# Reviewing a nanobody interface with a MoaD/ThiS family protein

This site on a MoaD/ThiS family protein from an Alphaproteobacteria bacterium mixes aromatic and aliphatic side chains with polar groups and charges. A binder has to cover the greasy surfaces without stripping water from polar atoms that it cannot pair. All structures and outcomes here were predicted, and none was measured.

Target sequence: MATVRFTSALKRFLAAPPAEVAGATVGEALAAVFEARPALRGYVLDDQGALRRHVAVYIGGEAVRDRVKLSDPIGPEDDIYVFQALTGG

Starting nanobody: EVQLVESGGGLVQPGGSLRLSCAASGGTLSDYLTGWFRQAPGKEREFVAAIHWSLGFTAYADSVKGRFTISADNSKNTAYLQMNSLKPEDTAVYYCAKANDYGDYDWGQGTLVTVSS

This is the structural model for those sequences.
Amino acid sequence: MATVRFTSALKRFLAAPPAEVAGATVGEALAAVFEARPALRGYVLDDQGALRRHVAVYIGGEAVRDRVKLSDPIGPEDDIYVFQALTGG
Amino acid sequence: EVQLVESGGGLVQPGGSLRLSCAASGGTLSDYLTGWFRQAPGKEREFVAAIHWSLGFTAYADSVKGRFTISADNSKNTAYLQMNSLKPEDTAVYYCAKANDYGDYDWGQGTLVTVSS
Repeated sequence: MATVRFTSALKRFLAAPPAEVAGATVGEALAAVFEARPALRGYVLDDQGALRRHVAVYIGGEAVRDRVKLSDPIGPEDDIYVFQALTGG
Repeated sequence: EVQLVESGGGLVQPGGSLRLSCAASGGTLSDYLTGWFRQAPGKEREFVAAIHWSLGFTAYADSVKGRFTISADNSKNTAYLQMNSLKPEDTAVYYCAKANDYGDYDWGQGTLVTVSS
């Protein structure tokens, strides 16, 4: 099962422990997290189901490539990180 | 209020090394995403590297992978960027940034790195 980890930048809503979830894609993994914690969805996804502009998701050290459908594949040993995006401004 | 102070910049020859430091006060780094950005004259600021110490996370821009290493010393509340095999295109002002509790980032003042023969 993949592990989804959230940054402390979301801490006002979550002292959320890491979540171990099943799924073949980033989108499936996040959907499993939101099923357990529905309040997180609006902080991570926009109303179209895409990542919000100021949210970054990483599989290990690599940024997710499909921000719209979240179709990036994941495996059972992957760490998935959900951060406030690192932009230059 | 958090303050970030970068240091360690300077003039170095191509192929050389520098280590940048980002010392934080007024808040801790260990539970927050912290990163380095750089801006060359006339260019947009670009991402270099990021660390989240407590989560064991690091990430790098493709242009610096294998040459730069980000790290942190939690006991000193300091993040570091070890820059090896420096190239003229690495010349820029390097900024440290730390995520805050308000959905924003705190920024340092910048430290200049010049790579020139």

Numbering runs sequentially along each chain and follows no antibody scheme.

At the start, binder Leu33 in CDR1 lay against target Phe83 and Leu86, while CDR2 covered target Tyr58, Tyr81 and Phe83. CDR3 hydrogen-bonded to target Gln84 and Ala85, and framework residues met the target's tail.

## CDR3 and the helical face

The first mutant had glutamate in place of Ala99, tryptophan in place of Tyr102, leucine in place of Gly103 and valine in place of Tyr105. It ranked higher than the start and became the best design so far.

Binder Leu103 traded glycine's backbone hydrogen bond to target Gln84 for packing against Ala9, Leu10, Phe13, Tyr43 and Gln84. Binder Glu99 hydrogen-bonded to target Thr7, and Trp102 reached target Arg12. Val105 kept contact with target Leu86 but gave up tyrosine's hydrogen bonds. Covering the hydrophobic patch plausibly helped, although the pose shifted and no edit was isolated.

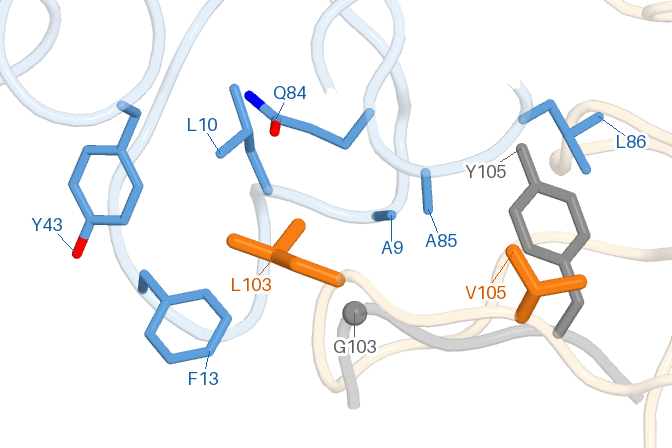
Leucine in place of Gly103 and valine in place of Tyr105 near target Phe13, Tyr43 and Leu86, with old side chains gray, new ones orange and target residues blue. Only one of the repeated predictions is pictured each time, with dashes for its possible hydrogen bonds; the text follows the consensus of the predictions, so the two can differ.

## The strand face and the neighboring tail

A mutant with glutamate in place of Asp31, phenylalanine in place of Thr34, asparagine in place of Phe57 and tyrosine in place of Thr58 ranked far lower. It could not be placed reliably on the target. Binder Phe57 had rested against target Tyr58, Tyr81 and Phe83, and a small amide would probably cover those rings poorly.

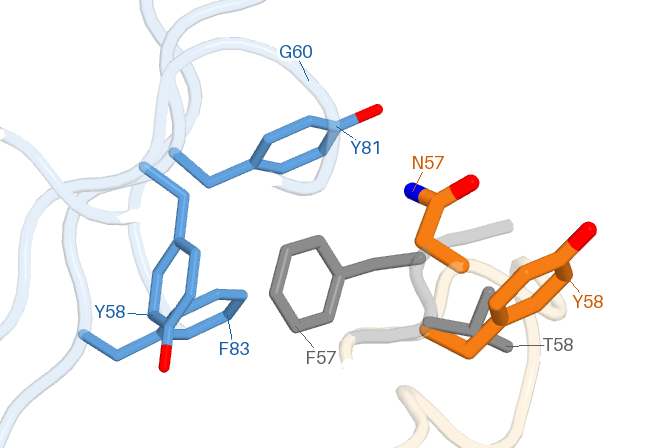
Asparagine in place of Phe57 and tyrosine in place of Thr58, overlaid on the earlier pose beside target Tyr58, Tyr81 and Phe83.

Isoleucine in place of Asp104, a lone CDR3 edit, was predicted to weaken binding greatly. No dependable pose emerged. The aspartate had only grazed target Ala85, so contacts did not explain the loss; it may have supported the loop's shape.

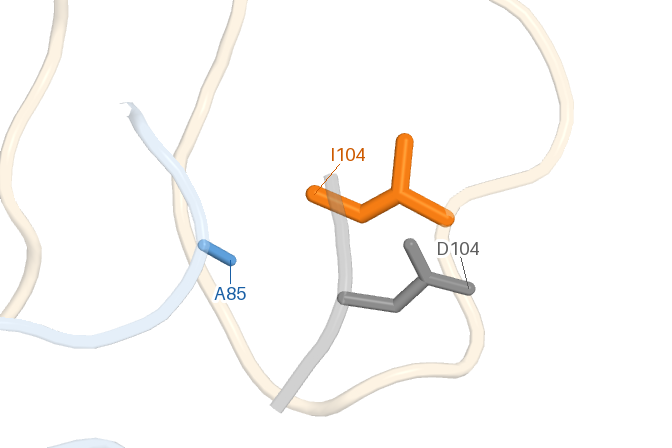
Isoleucine in place of Asp104, overlaid on the earlier pose near target Ala85.

In CDR2, tyrosine in place of His52, glutamine in place of Trp53 and aspartate in place of Gly56 were together predicted to strengthen binding, and all were carried forward. Binder Tyr52 kept histidine's contact with target Phe83, reached Thr7 and hydrogen-bonded to both the backbone and side chain of Ser8. Its longer, hydroxyl-tipped side chain seemed suited to this border between aromatic and polar surface. Binder position 53 made no lasting contact before or after, and Asp56 only brushed target Tyr81, though either edit could have contributed.

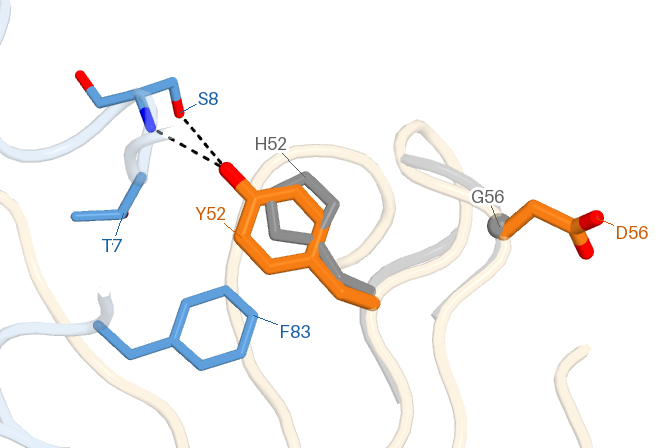
Tyrosine in place of His52 and aspartate in place of Gly56, with target Thr7, Ser8 and Phe83.

With asparagine in place of Asp31, valine in place of Leu33 and serine in place of Thr34, the next mutant was expected to be a much weaker binder. Its placement was uncertain. Binder Leu33 had spanned target Phe83 and Leu86, and the shorter valine may have been unable to reach both.

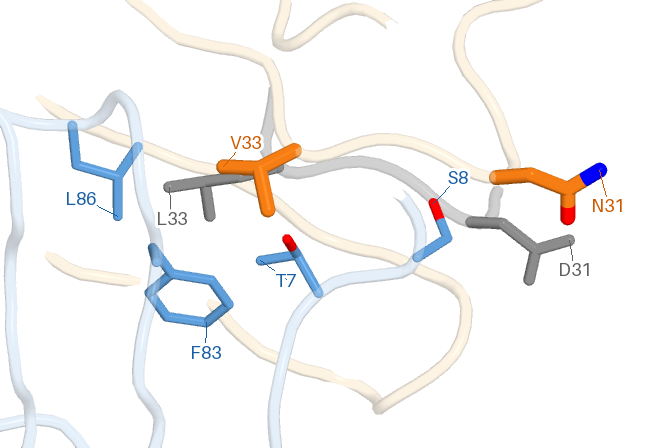
Valine in place of Leu33 and asparagine in place of Asp31, with target Ser8, Phe83 and Leu86.

Arginine in place of Thr58, alone in CDR2, ranked higher and joined the best design so far. Both side chains merely skimmed target Gly61, leaving the gain unexplained by contacts.

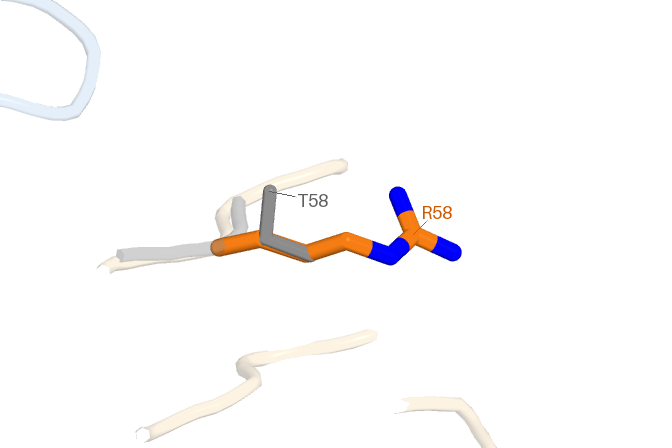
Arginine in place of Thr58, with no target residue near enough to draw.

## The helical patch and the loops around it

Serine in place of Gly35, valine in place of both Tyr52 and Phe57, and methionine in place of Leu103 gave a mutant that ranked far lower. There was no trustworthy pose to inspect. The valines removed two rings that had met target Phe83, along with the hydroxyl near target Ser8. That offered a likely explanation, though methionine might also have fitted the helical patch differently.

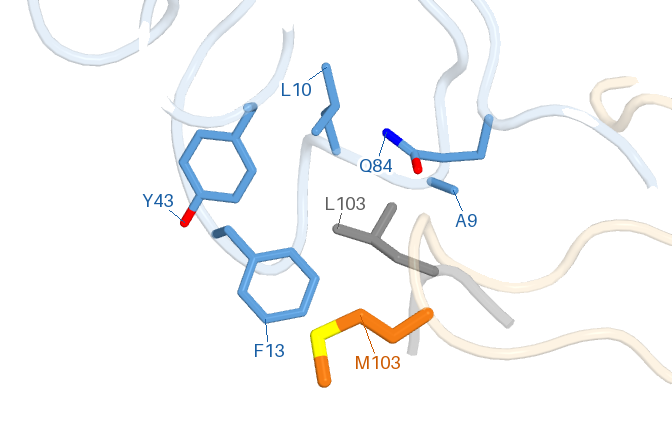
Methionine in place of Leu103, overlaid on the earlier pose among target Leu10, Phe13 and Tyr43.

Glycine in place of both Asp56 and Leu103 was predicted to weaken binding sharply. Binder Gly103 only brushed target Ala9, Gln84 and Ala85, where leucine had covered the helical patch, and binder Leu55 lost its contact with target Phe83. Since Asp56 had scarcely met the target, losing the leucine was the likelier cause.

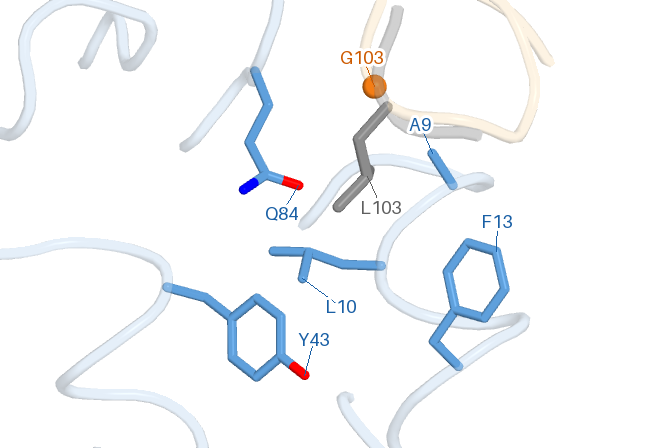
Glycine in place of Leu103, with target Ala9, Leu10, Phe13, Tyr43 and Gln84.

Another mutant combined tyrosine in place of Asp31, alanine in place of Leu33, asparagine in place of Asp56 and glycine in place of Asp101. It ranked much lower. Binder Ala33 lost target Phe83 and hardly reached Leu86, while Gly101 exchanged packing on target Arg12 for a backbone hydrogen bond to Gln84. The pose shifted, and binder Tyr52 let go of target Thr7 and Ser8. New hydrogen bonds elsewhere apparently did not make up for these losses.

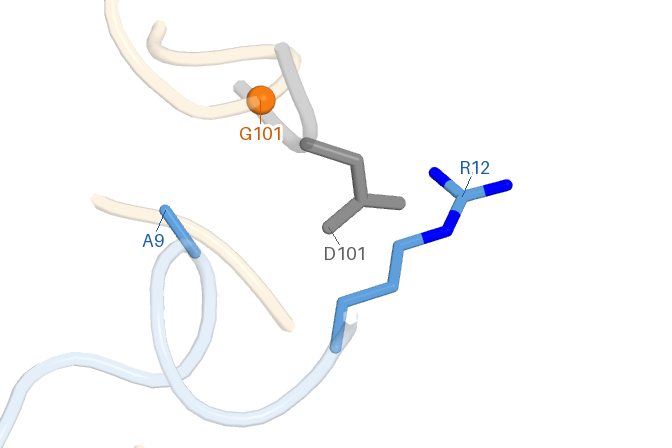
Glycine in place of Asp101, beside target Ala9 and Arg12.

## Around target Phe83 and Leu86

Leucine in place of Asp31, aspartate in place of Leu33 and tyrosine in place of Phe57 were expected to make a far weaker binder. The complex could not be modelled with confidence. A carboxylate at binder position 33 would have faced target Phe83 and Leu86, probably shedding water without gaining a partner.

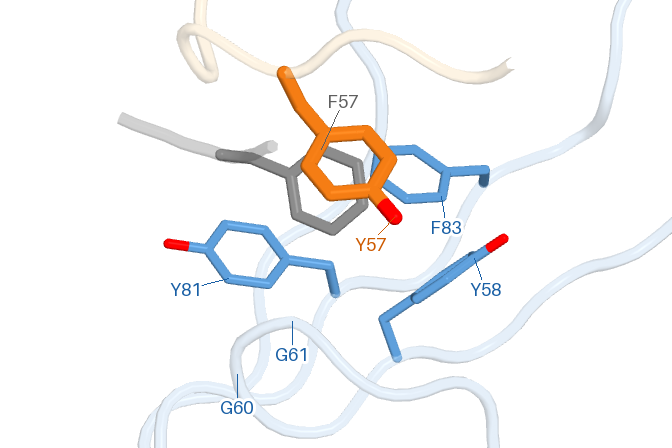
Tyrosine in place of Phe57, near target Tyr58, Tyr81 and Phe83.

The mutant carrying leucine in place of Gly35, phenylalanine in place of Leu55 and glutamate in place of Val105 ranked far lower. Its pose was unresolved. Binder positions 35 and 105 had both bordered target Leu86, where added bulk or charge may have been unwelcome. A rigid ring at binder position 55 might also have disturbed the fit against target Arg5, Tyr81 and Phe83.

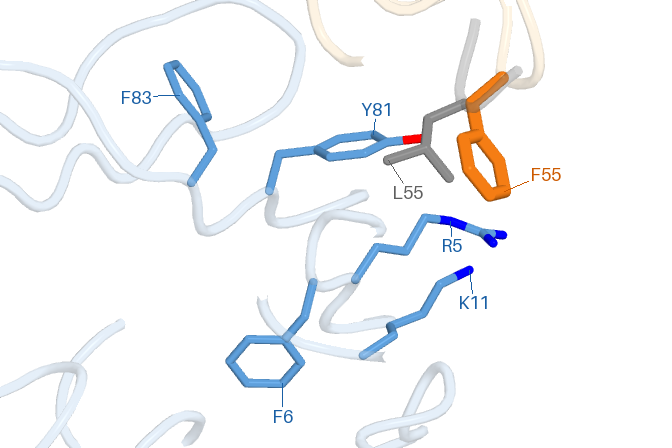
Phenylalanine in place of Leu55, with target Arg5, Tyr81 and Phe83.

Asparagine in place of Thr34 and valine in place of Asn100 were predicted to strengthen binding, making this mutant the best design so far. Binder Asn34 only grazed target Leu86, as threonine had, and Val100 lost a marginal contact with target Ala9.

The effect therefore seemed indirect. Binder Tyr32 gained packing on target Ser8, Ala59 reached target Gly61, and Glu99 hydrogen-bonded to target Gln84. Binder Leu103 left target Ala9, Leu10 and Phe13, but in this design its neighbor Trp102 covered much of that patch.

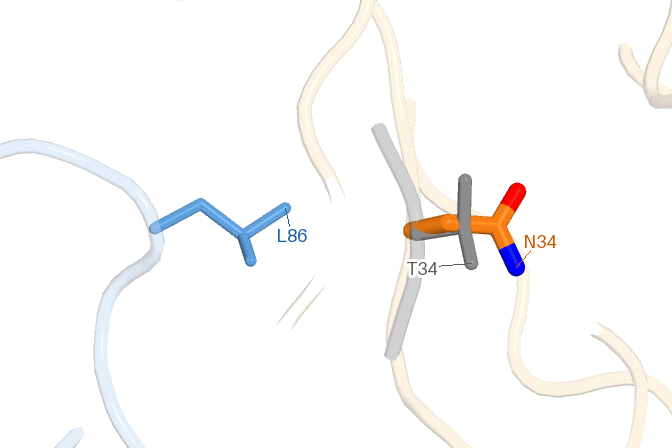
Asparagine in place of Thr34, beside target Leu86.

## Between target Ser8 and Phe83

With histidine in place of Tyr32, glutamate in place of Leu33 and asparagine in place of Asp56, the nanobody ranked far lower. No reliable arrangement was found. Binder Tyr32 had covered target Ser8 and Ala9, but the more evident mismatch was a charge where Leu33 had met hydrophobic surface.

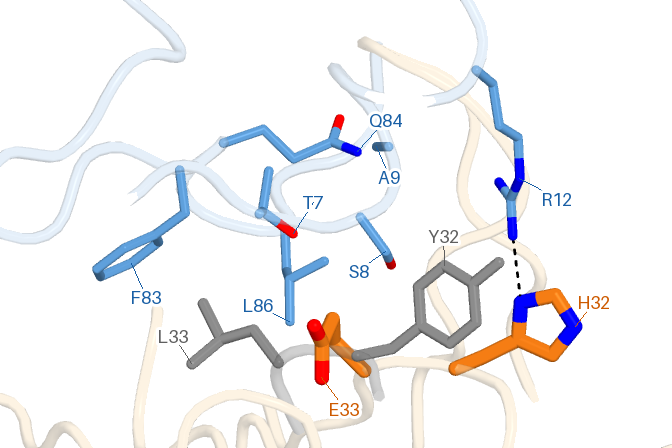
Glutamate in place of Leu33 and histidine in place of Tyr32, with target Ser8, Ala9, Phe83 and Leu86.

Arginine in place of Leu33 and glutamine in place of Tyr52 were predicted to weaken binding greatly. Binder Arg33 still lay against target Phe83 and Leu86, and added hydrogen bonds to target Tyr58 and the Gln84 backbone. Binder Gln52, however, lost tyrosine's hydrogen bonds and hardly reached target Ser8 or Phe83. Losing that ring, burying a charge, or both may have outweighed the new bonds.

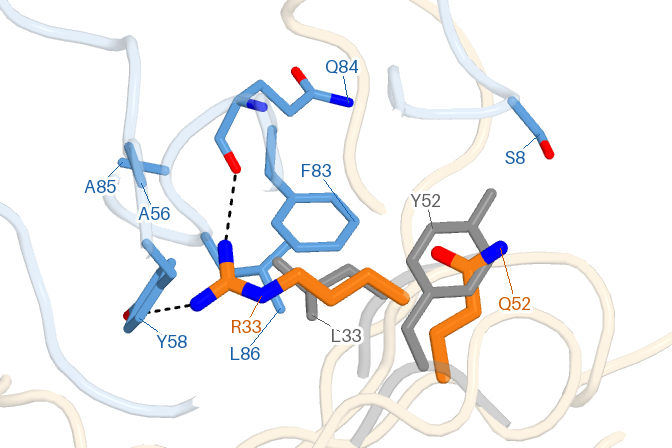
Arginine in place of Leu33 and glutamine in place of Tyr52, with target Ser8, Tyr58, Phe83 and Leu86.

Arginine in place of Tyr32 ranked about the same and was not kept. It retained contact with target Ala9 and replaced packing on Ser8 with a hydrogen bond, while binder Trp102 lost target His54 and Val55. This polar edge apparently accepted either side chain.

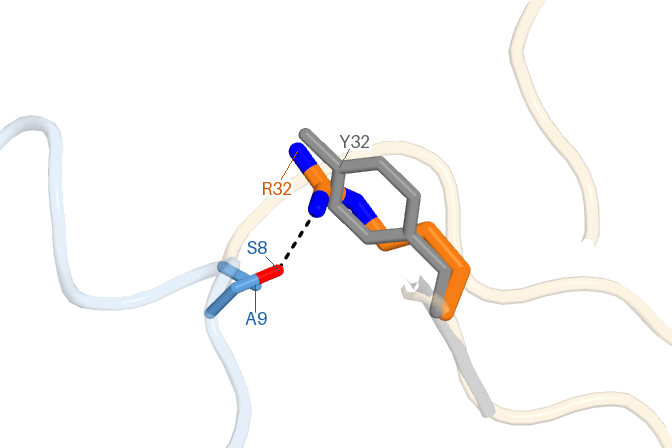
Arginine in place of Tyr32, next to target Ser8 and Ala9.

A mutant with aspartate in place of both Tyr52 and Ala97, phenylalanine in place of Leu55 and asparagine in place of Asp101 was expected to be a much weaker binder. It had no convincing pose. The aspartates put charges where the binder had met target Phe83 and Leu86, and neutral Asn101 could not keep the salt bridge to target Arg12. Any of these changes, or the ring at binder position 55, could have been responsible.

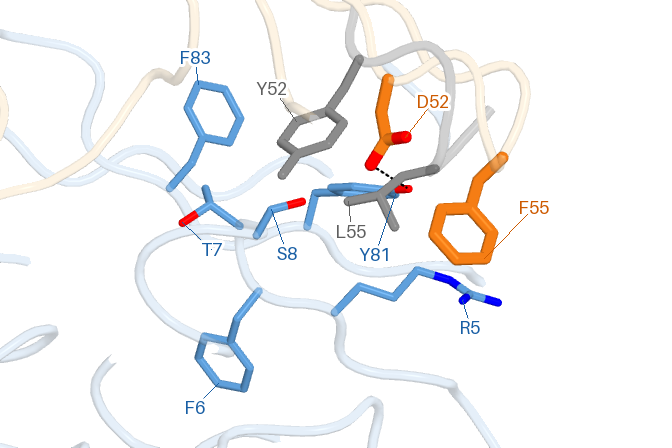
Phenylalanine in place of Leu55 and aspartate in place of Tyr52, with target Arg5, Ser8, Tyr81 and Phe83.

## The whole interface

The best design overall was the mutant that introduced Asn34 and Val100. It also carried Tyr52, Gln53, Asp56, Arg58, Glu99, Trp102, Leu103 and Val105. It ranked far higher than the start, and its interface was predicted with confidence.

Final sequence: EVQLVESGGGLVQPGGSLRLSCAASGGTLSDYLNGWFRQAPGKEREFVAAIYQSLDFRAYADSVKGRFTISADNSKNTAYLQMNSLKPEDTAVYYCAKEVDWLDVDWGQGTLVTVSS

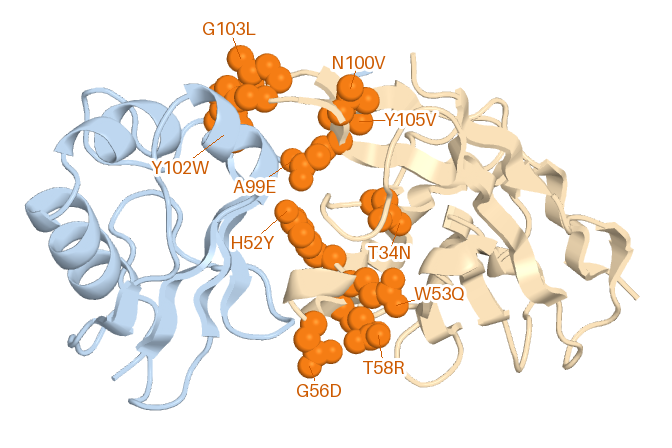
The final complex, with the target pale blue, the binder pale orange and side chains that differ from the start as orange spheres.

The predictions favored hydrophobic cover for the target's strands and tail: binder Leu33 across target Phe83 and Leu86, Leu55 and Phe57 on the aromatic face, and Phe37, Ala97 and Val105 around target Leu86. They also favored large hydrophobic CDR3 side chains, Trp102 and Leu103, with one covering target Leu10, Phe13 and Tyr43. At the polar edges, the preferred design paired binder Tyr52 with target Ser8, Glu99 with target Thr7 and Gln84, and Asp101 with target Arg12.

Single edits supported arginine at binder position 58, allowed it at 32 and argued against isoleucine at 104. The other cautions came from combined edits and were less certain. On that evidence, the predictions favored keeping leucine at binder positions 33 and 55, avoiding smaller side chains at 52, 57 and 103, and keeping new charges away from target Phe83 and Leu86.